# Editing an antibody against a RelE/StbE family toxin

The target was a type II toxin-antitoxin system mRNA interferase toxin of the RelE/StbE family, from Candidatus Uhrbacteria.

Target sequence: MYVIVPSKRFRRQVKQLRKADSKLLDQLNGAIETLRLGKTLPRQNNDHSLMGSMRKFRECHIAPDWLLIYRKDEKVLLLELTATGTHTKLFD

Starting antibody Fv, with heavy (HC) and light (LC) chains each numbered sequentially: VH: EVQLQESGAELMKPGASVKISCKATGYSFTSSNMEWIKQRPGHSLEWIGEINAGLEYSYYNEKVKGKVTFTADASSNTAYMQLSSLTSEDSAVYYCARLPPAEDYWGQGTTLTVSS VL: DIELTQSPATLSVTPGDSVSLSCRASQSISDNLHWYQQKSHESPRLLIKYASTLQSGIPSRFSGSGSGTDFTLSINSVETEDFGVYFCQQMKGVPFTFGGGTKLDIK

Predicted starting complex, target first:
């Protein structure tokens, strides 16, 4: 069981998502719950490490163009929710 | 079994504040949204807003901006709604609820009466 | 805000009649429409979610149809336990809104 730590950026982005697409937010919540329990995400989520200076972070696809950026600290069991959004919004 | 238990009926004077509680049992309420809904006598249901205690956000209906504050206590699985500067327009039954896409569960309702 | 208009406001019927309740949205909400029943002095109860999905424990005489802006709740052969007020609700996006309700009364 991981303790969830949402960033300020993530909280703002989730609020925007709730306004625009409640079903997608439910899919995001399901993925977060899977990660919180220490379980592996299904293959369709394409969960993988980011590259370069961001390699401590992971990304997964909640929908084809909707990402969750997160980091797990397994030593202290923290699940840091960094950001969520389209690839363009998150990376330019 | 999932249950939402609200605090008891309140009789309040104009200008006061009140805090309504909603205790969840049978699930972790921090993993989903808690909705707050108002129903005045003879009126339809009105969405007040929501809190997600786990993701640490709230969303308020613009109509209640400045009147309503949501808080939550994860250790007791309890959500709170505070109403301030009470008027007779605030007299209503207030529900906490879990709504679609989740299975629906409703509190029993808290009757608030504001009288002079 | 997305407005929901329910009609009729009141519908008086005899048990055994079949009825349809209308809910019209001010803009497309796709299938993001839910139907609730509220009996006197009770909390609402979900009947249909996403326009057409019947909830567990709800009698099969209830059904929902529609998409976009026009939605219908149908009750085939009304029973005495069905009298009460019916609300539609959209959850396409915030603020979530309810219709004004249709009261189903005994004739």
């Amino acid at each position: 069981m991981y303790v969830i730590v949402p960033s300020k950026r993530f909280r703002r982005q989730v609020k925007q998502l709730r306004k625009a697409d409640s079903k997608l937010l439910d899919q995001l919540n399901g993925a977060i719950e899977t990660l919180r329990l220490g379980k592996t995400l299904p293959r369709q989520n394409n969960d993988h490490s980011l590259m370069g200076s961001m390699r401590k972070f992971r990304e997964c696809h909640i929908a084809p163009d909707w990402l969750l950026i997160y980091r797990k600290d397994e030593k202290v069991l923290l699940l840091e929710l960094t950001a969520t959004g389209t690839h363009t919004k998150l990376f330019d | 079994e999932v249950q939402l238990q609200e605090s008891g009926a309140e009789l309040m004077k104009p200008g006061a504040s009140v805090k309504i509680s909603c205790k969840a049992t049978g699930y972790s309420f921090t993993s989903s949204n808690m909705e707050w809904i108002k129903q005045r006598p003879g009126h339809s249901l009105e969405w007040i807003g929501e809190i997600n205690a786990g993701l640490e956000y709230s969303y308020y209906n613009e109509k209640v901006k400045g009147k309503v504050t949501f808080t939550a206590d994860a250790s007791s699985n309890t959500a709170y709604m505070q109403l301030s500067s009470l008027t007779s327009e605030d007299s209503a039954v207030y529900y906490c609820a879990r709504l679609p896409p989740a299975e629906d569960y409703w509190g029993q309702g808290t009757t608030l009466t504001v009288s002079s | 805000d997305i407005e929901l208009t329910q009609s009729p406001a009141t519908l008086s019927v005899t048990p055994g009649d079949s009825v349809s309740l209308s809910c019209r949205a001010s803009q497309s909400i796709s299938d993001n429409l839910h139907w609730y029943q509220q009996k006197s002095h009770e909390s609402p109860r979900l009947l249909i979610k996403y326009a057409s999905t019947l909830q567990s424990g709800i009698p099969s005489r209830f059904s929902g149809s529609g998409s976009g802006t026009d939605f219908t709740l149908s009750i085939n052969s009304v029973e005495t336990e069905d009298f009460g007020v019916y609300f539609c609700q959209q959850m396409k996006g915030v603020p979530f809104t309810f219709g004004g309700g249709t009261k189903l009364d005994i004739k």

All structures and binding effects described here were predicted by computation, and none was measured.

## Round 1

Two edits were made: HC serine 58 to threonine and LC aspartate 31 to asparagine. HC Ser58 only grazed target Lys15, while LC Asp31 formed a salt bridge with target Lys23. The predicted outcome was a decline in binding.

The variant could not be placed reliably on the target. Losing the charge opposite Lys23 was a plausible cause, but the two edits were not separated. The starting design remained the incumbent, the best so far.

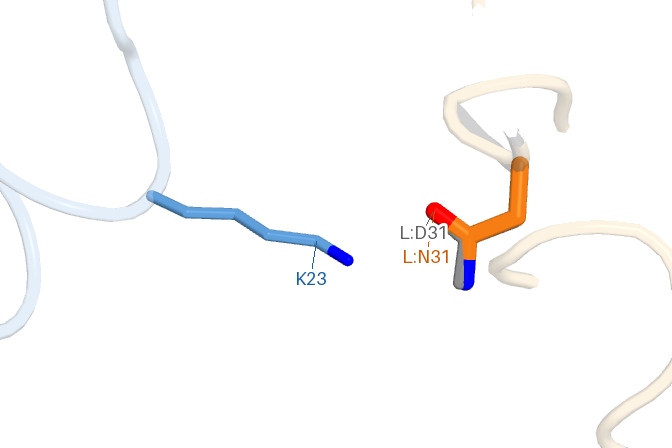
LC aspartate 31 to asparagine, laid onto the earlier design's pose beside target Lys23, with the old side chain gray, the new one orange and the target blue. Dashes in these pictures mark polar contacts in a single prediction; only those that persist from model to model count as bonds in the text.

## Round 2

HC Leu99, in CDR-H3, had no lasting contact with the target. Once HC leucine 99 to isoleucine was in the sequence, predicted affinity was about the same.

Isoleucine made no lasting contact either, so the swap probably gave the target little to sense. It was not kept.

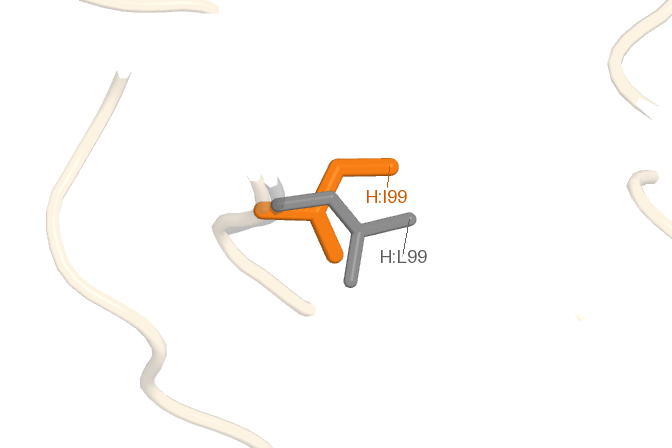
HC leucine 99 to isoleucine, with no target residue near enough to draw.

## Round 3

HC proline 101 to tryptophan was assessed with LC tyrosine 50 to arginine. The proline rested against target Asp26 and the tyrosine against target Lys23. The variant was predicted to underperform the incumbent.

No dependable pose emerged. Tryptophan may have crowded the site, or arginine may have repelled Lys23. Both edits were dropped.

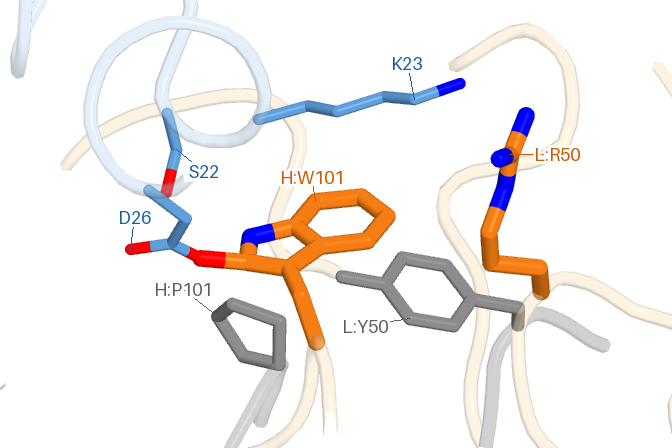
HC proline 101 to tryptophan and LC tyrosine 50 to arginine, with target Ser22, Lys23 and Asp26.

## Round 4

Binding was evaluated for HC glutamate 50 to serine, in CDR-H2. The glutamate lay against target Arg18 and formed a salt bridge with it. The edit hurt predicted binding.

The variant's placement was uncertain. Serine is short and neutral, so it presumably could not replace the charge pairing, even with HC Glu35 available as another partner for Arg18. Glutamate stayed.

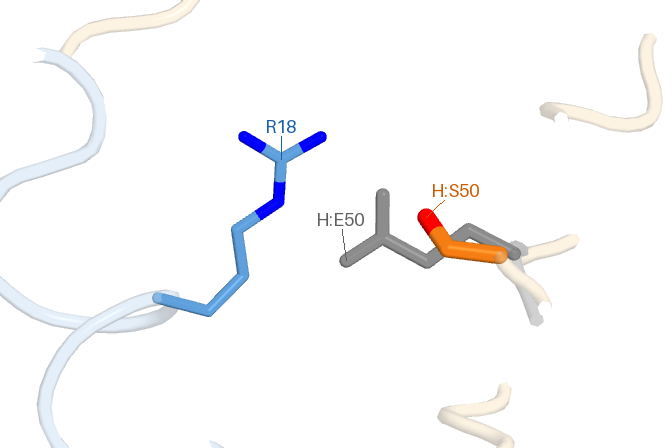
HC glutamate 50 to serine, laid onto the earlier design's pose beside target Arg18.

## Round 5

The next edit was HC tyrosine 57 to histidine, at a CDR-H2 residue that leaned on target Val14. The computed outcome was a decline in binding.

No trustworthy complex was obtained. A smaller, more polar ring probably covered the nonpolar valine less well, and tyrosine was retained.

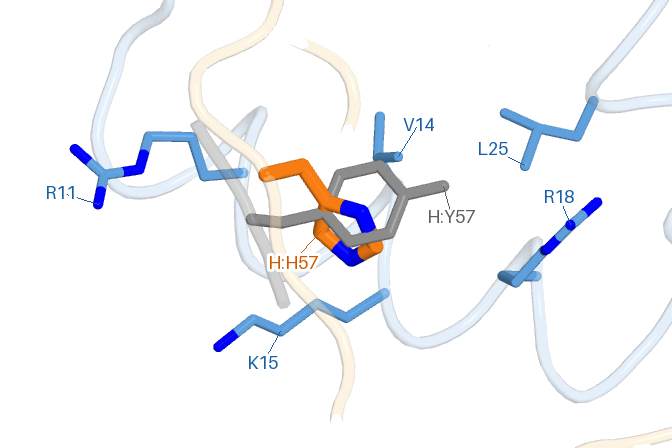
HC tyrosine 57 to histidine, with target Arg11, Val14, Lys15, Arg18 and Leu25.

## Round 6

HC Tyr59 lay against target Lys15 and Lys19. With HC tyrosine 59 to arginine in place, expected affinity was lower.

The binding geometry was unresolved. An aromatic ring can rest on the hydrocarbon stems of lysines, whereas arginine likely brought an unwelcome positive charge to them. The incumbent stood.

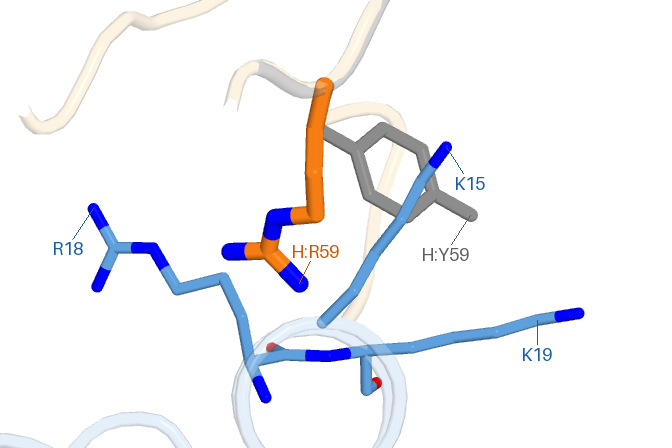
HC tyrosine 59 to arginine, laid onto the earlier design's pose near target Lys15, Arg18 and Lys19.

## Round 7

LC methionine 91 to serine was assessed in CDR-L3, where the methionine made a backbone hydrogen bond to target Ser22. The variant was predicted to outperform the incumbent by a wide margin.

Serine itself only brushed Ser22, and the gains appeared elsewhere. HC Ser28 hydrogen-bonded to target Glu33, HC Asn33 met target Arg18, and HC Pro101 settled against target Ser22. Removing bulk may have let the antibody seat itself better. This variant became the incumbent.

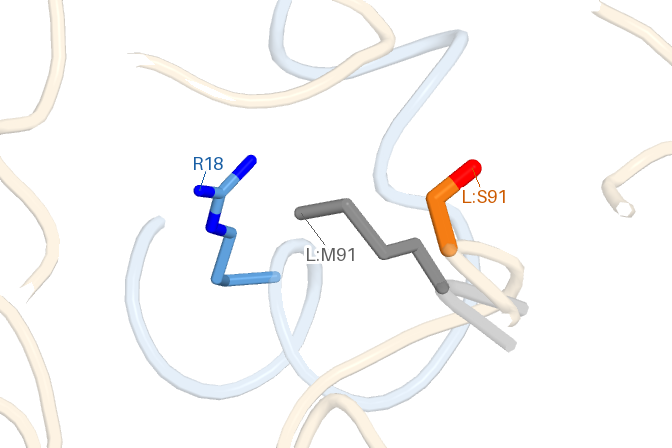
LC methionine 91 to serine, with target Arg18.

## Round 8

Binding was evaluated for HC glycine 54 to valine with HC leucine 55 to tyrosine. The glycine scarcely reached target Ile4 and Pro6, and the leucine sat on target Phe10 and Val14. The pair neither helped nor hurt predicted binding.

Valine contacted Ile4. Tyrosine kept the leucine's partners, reached target Ile32 and Leu81, and hydrogen-bonded to target Asn29. Other contacts shifted too: HC Phe29 met target Glu33, but HC Ser28 and Ser31 lost it, and HC Glu56 left Pro6. Gains and losses may have cancelled, and neither edit was kept.

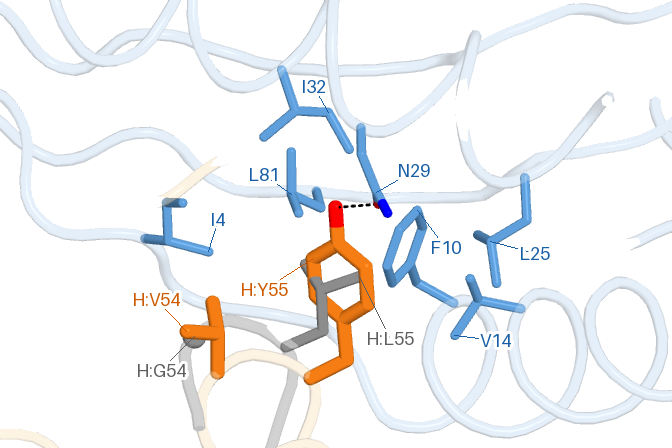
HC glycine 54 to valine and leucine 55 to tyrosine, with target Ile4, Phe10, Val14, Leu25, Asn29, Ile32 and Leu81.

## Round 9

HC leucine 55 to isoleucine was combined with HC leucine 99 to isoleucine. Leu55 touched target Phe10 and Val14, while Leu99 had no persistent partner. The predicted outcome was an improvement in binding.

Ile55 kept the same partners, and Ile99 still had none. HC Asn33 exchanged its contact with target Arg18 for a hydrogen bond to target Asn29, HC Asn52 also bonded to Asn29, and HC Tyr57 reached Arg18. The altered side-chain branching may have adjusted the loops, though the gain could be assigned only to the pair. Both edits entered the incumbent.

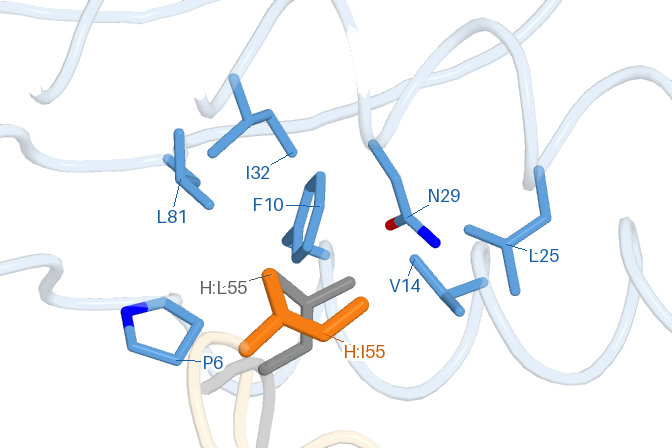
HC leucine 55 to isoleucine, with target residues including Phe10, Val14 and Asn29.

## Round 10

HC Ser31, in CDR-H1, rested against target Glu33. Once HC serine 31 to threonine was introduced, predicted affinity was higher.

Threonine kept that contact and added a hydrogen bond to Glu33 and a backbone hydrogen bond to target Asn29. HC Ser28 drew against Glu33 and HC Thr30 against target Arg36, although LC Tyr50 left target Lys23. The extra methyl group may have steadied the hydroxyl and its loop against this helix. The edit was carried forward.

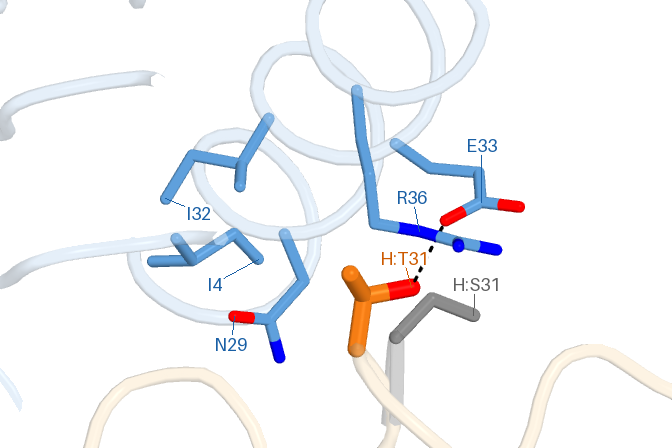
HC serine 31 to threonine, with target residues including Asn29, Glu33 and Arg36.

## Round 11

LC phenylalanine 96 to glutamate was assessed in CDR-L3, where the ring lay against target Arg18 and Ser22. The variant was computed to underperform the incumbent.

The new glutamate formed a salt bridge with Arg18, but HC Glu35 lost its own, and LC Lys92 lost hydrogen bonds to the backbone of target Ala20 and Ser22. Another acid apparently competed for an arginine that already had partners, while giving up the ring's surface. Phenylalanine stayed.

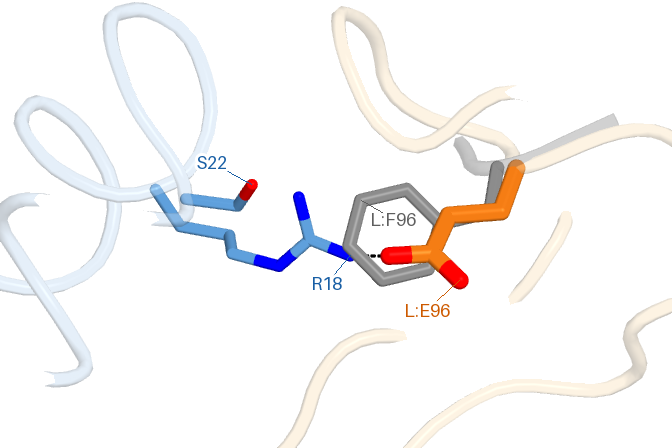
LC phenylalanine 96 to glutamate, with target Arg18 and Ser22.

## Round 12

Binding was evaluated for HC isoleucine 55 to leucine, restoring the original residue where isoleucine touched target Phe10 and Val14. The edit made no clear difference to predicted binding.

Leucine held both contacts and added target Ile32. HC Glu56 gained contact with target Arg11, while HC Thr30 lost target Arg36, among other shifts. The patch seemed to accept either isomer. Since the edit at HC 99 had also been neutral alone, neither edit by itself explained the gain in round 9. Ile55 remained.

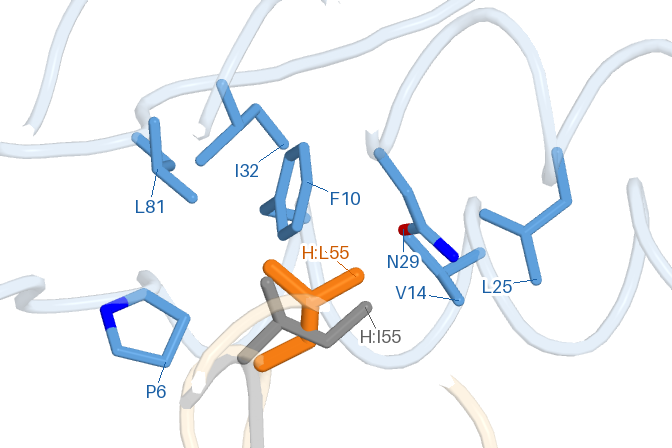
HC isoleucine 55 to leucine, with target residues including Phe10, Val14 and Ile32.

## Round 13

Two edits were made in CDR-H2: HC asparagine 52 to aspartate and HC glutamate 56 to glutamine. The asparagine hydrogen-bonded to target Asn29, and the glutamate touched target Pro6. The predicted outcome was a steep decline in binding.

Asp52 held no stable contact, and Gln56 made a backbone hydrogen bond to target Arg11. HC Ser28 lost its hold on target Glu33, and HC Thr31 no longer rested against it. Aspartate lacks the amide's hydrogen-bond donor, which may have unsettled the contacts along that helix, but removing the charge at HC 56 could also have mattered. Both edits were discarded.

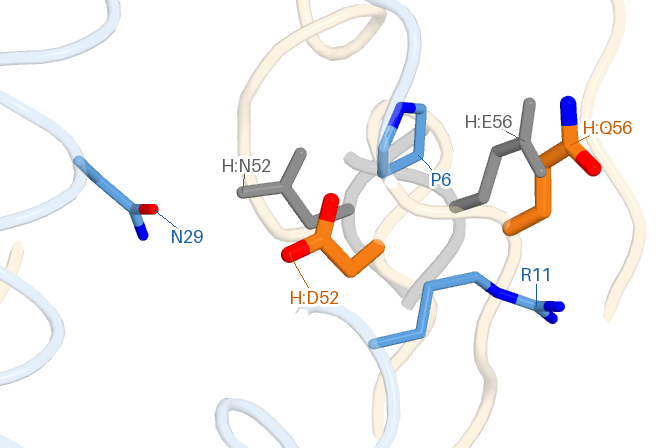
HC asparagine 52 to aspartate and glutamate 56 to glutamine, with target Pro6, Arg11 and Asn29.

## Round 14

HC Ser58 lay at the limit of contact with target Lys15. With HC serine 58 to arginine in the sequence, expected affinity was essentially unchanged.

Arginine was just as marginal a partner for Lys15. Its side chain probably pointed away from the target, where the charge mattered little. Serine was retained.

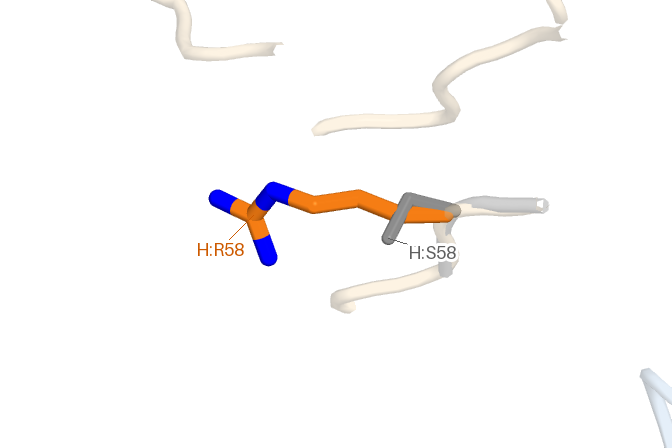
HC serine 58 to arginine, with no target residue within drawing range.

## Round 15

HC tyrosine 57 to lysine was assessed. By then the tyrosine nestled among target Val14, Lys15, Arg18 and Leu25. The variant was predicted to fall far short of the incumbent.

It yielded no credible pose. Like histidine, lysine probably could not supply the broad ring surface this site used, and it also put positive charge near Lys15 and Arg18. Tyrosine stayed.

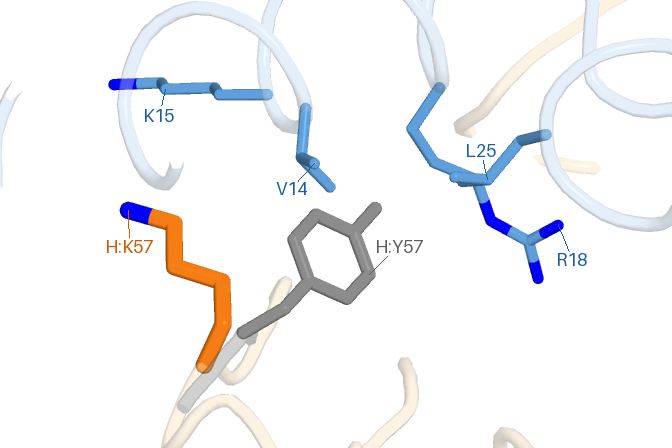
HC tyrosine 57 to lysine, with target Val14, Lys15, Arg18 and Leu25.

## The resulting design

The overall best came from round 10. It carried LC methionine 91 to serine, HC leucine 55 to isoleucine, HC leucine 99 to isoleucine and HC serine 31 to threonine. Its interface was modelled with confidence, and it was predicted to bind far better than the start.

Final sequence: VH: EVQLQESGAELMKPGASVKISCKATGYSFTTSNMEWIKQRPGHSLEWIGEINAGIEYSYYNEKVKGKVTFTADASSNTAYMQLSSLTSEDSAVYYCARIPPAEDYWGQGTTLTVSS VL: DIELTQSPATLSVTPGDSVSLSCRASQSISDNLHWYQQKSHESPRLLIKYASTLQSGIPSRFSGSGSGTDFTLSINSVETEDFGVYFCQQSKGVPFTFGGGTKLDIK

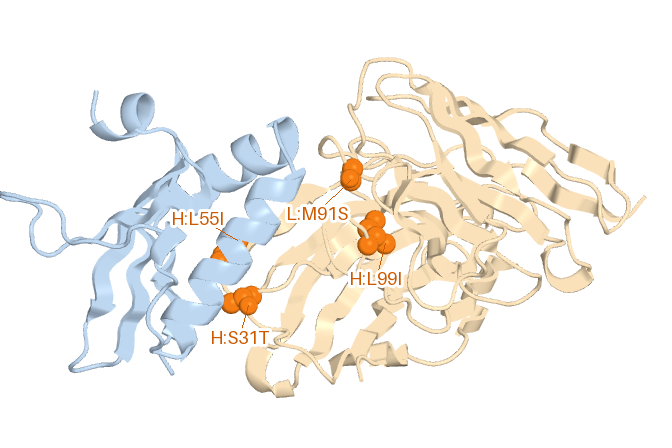
The whole final complex, with the target pale blue, the binder pale orange and the side chains that differ from the start as orange spheres.

## What this target wanted

Around target Arg18, the predictions favored the acids HC Glu35 and Glu50 together with the rings of HC Tyr57 and LC Phe96. They also favored tyrosine at HC 59 against target Lys19, and either isoleucine or leucine at HC 55 over target Phe10 and Val14.

Along the helix bearing target Asn29 and Glu33, they favored neutral hydrogen-bonding side chains: HC Ser28, Thr31, Asn33 and Asn52. Near target Ser22, a small serine at LC 91 brought the large predicted gain, and in the final model it made a backbone hydrogen bond to that residue.

The predictions disfavored removing the acid at HC 50, adding one at LC 96, shrinking the ring at HC 57, and putting positive charge at HC 57 or 59. The unfavorable pairs in rounds 1, 3 and 13 called for caution without convicting any single edit. HC 58 tolerated arginine, and more contacts alone did not ensure better predicted binding.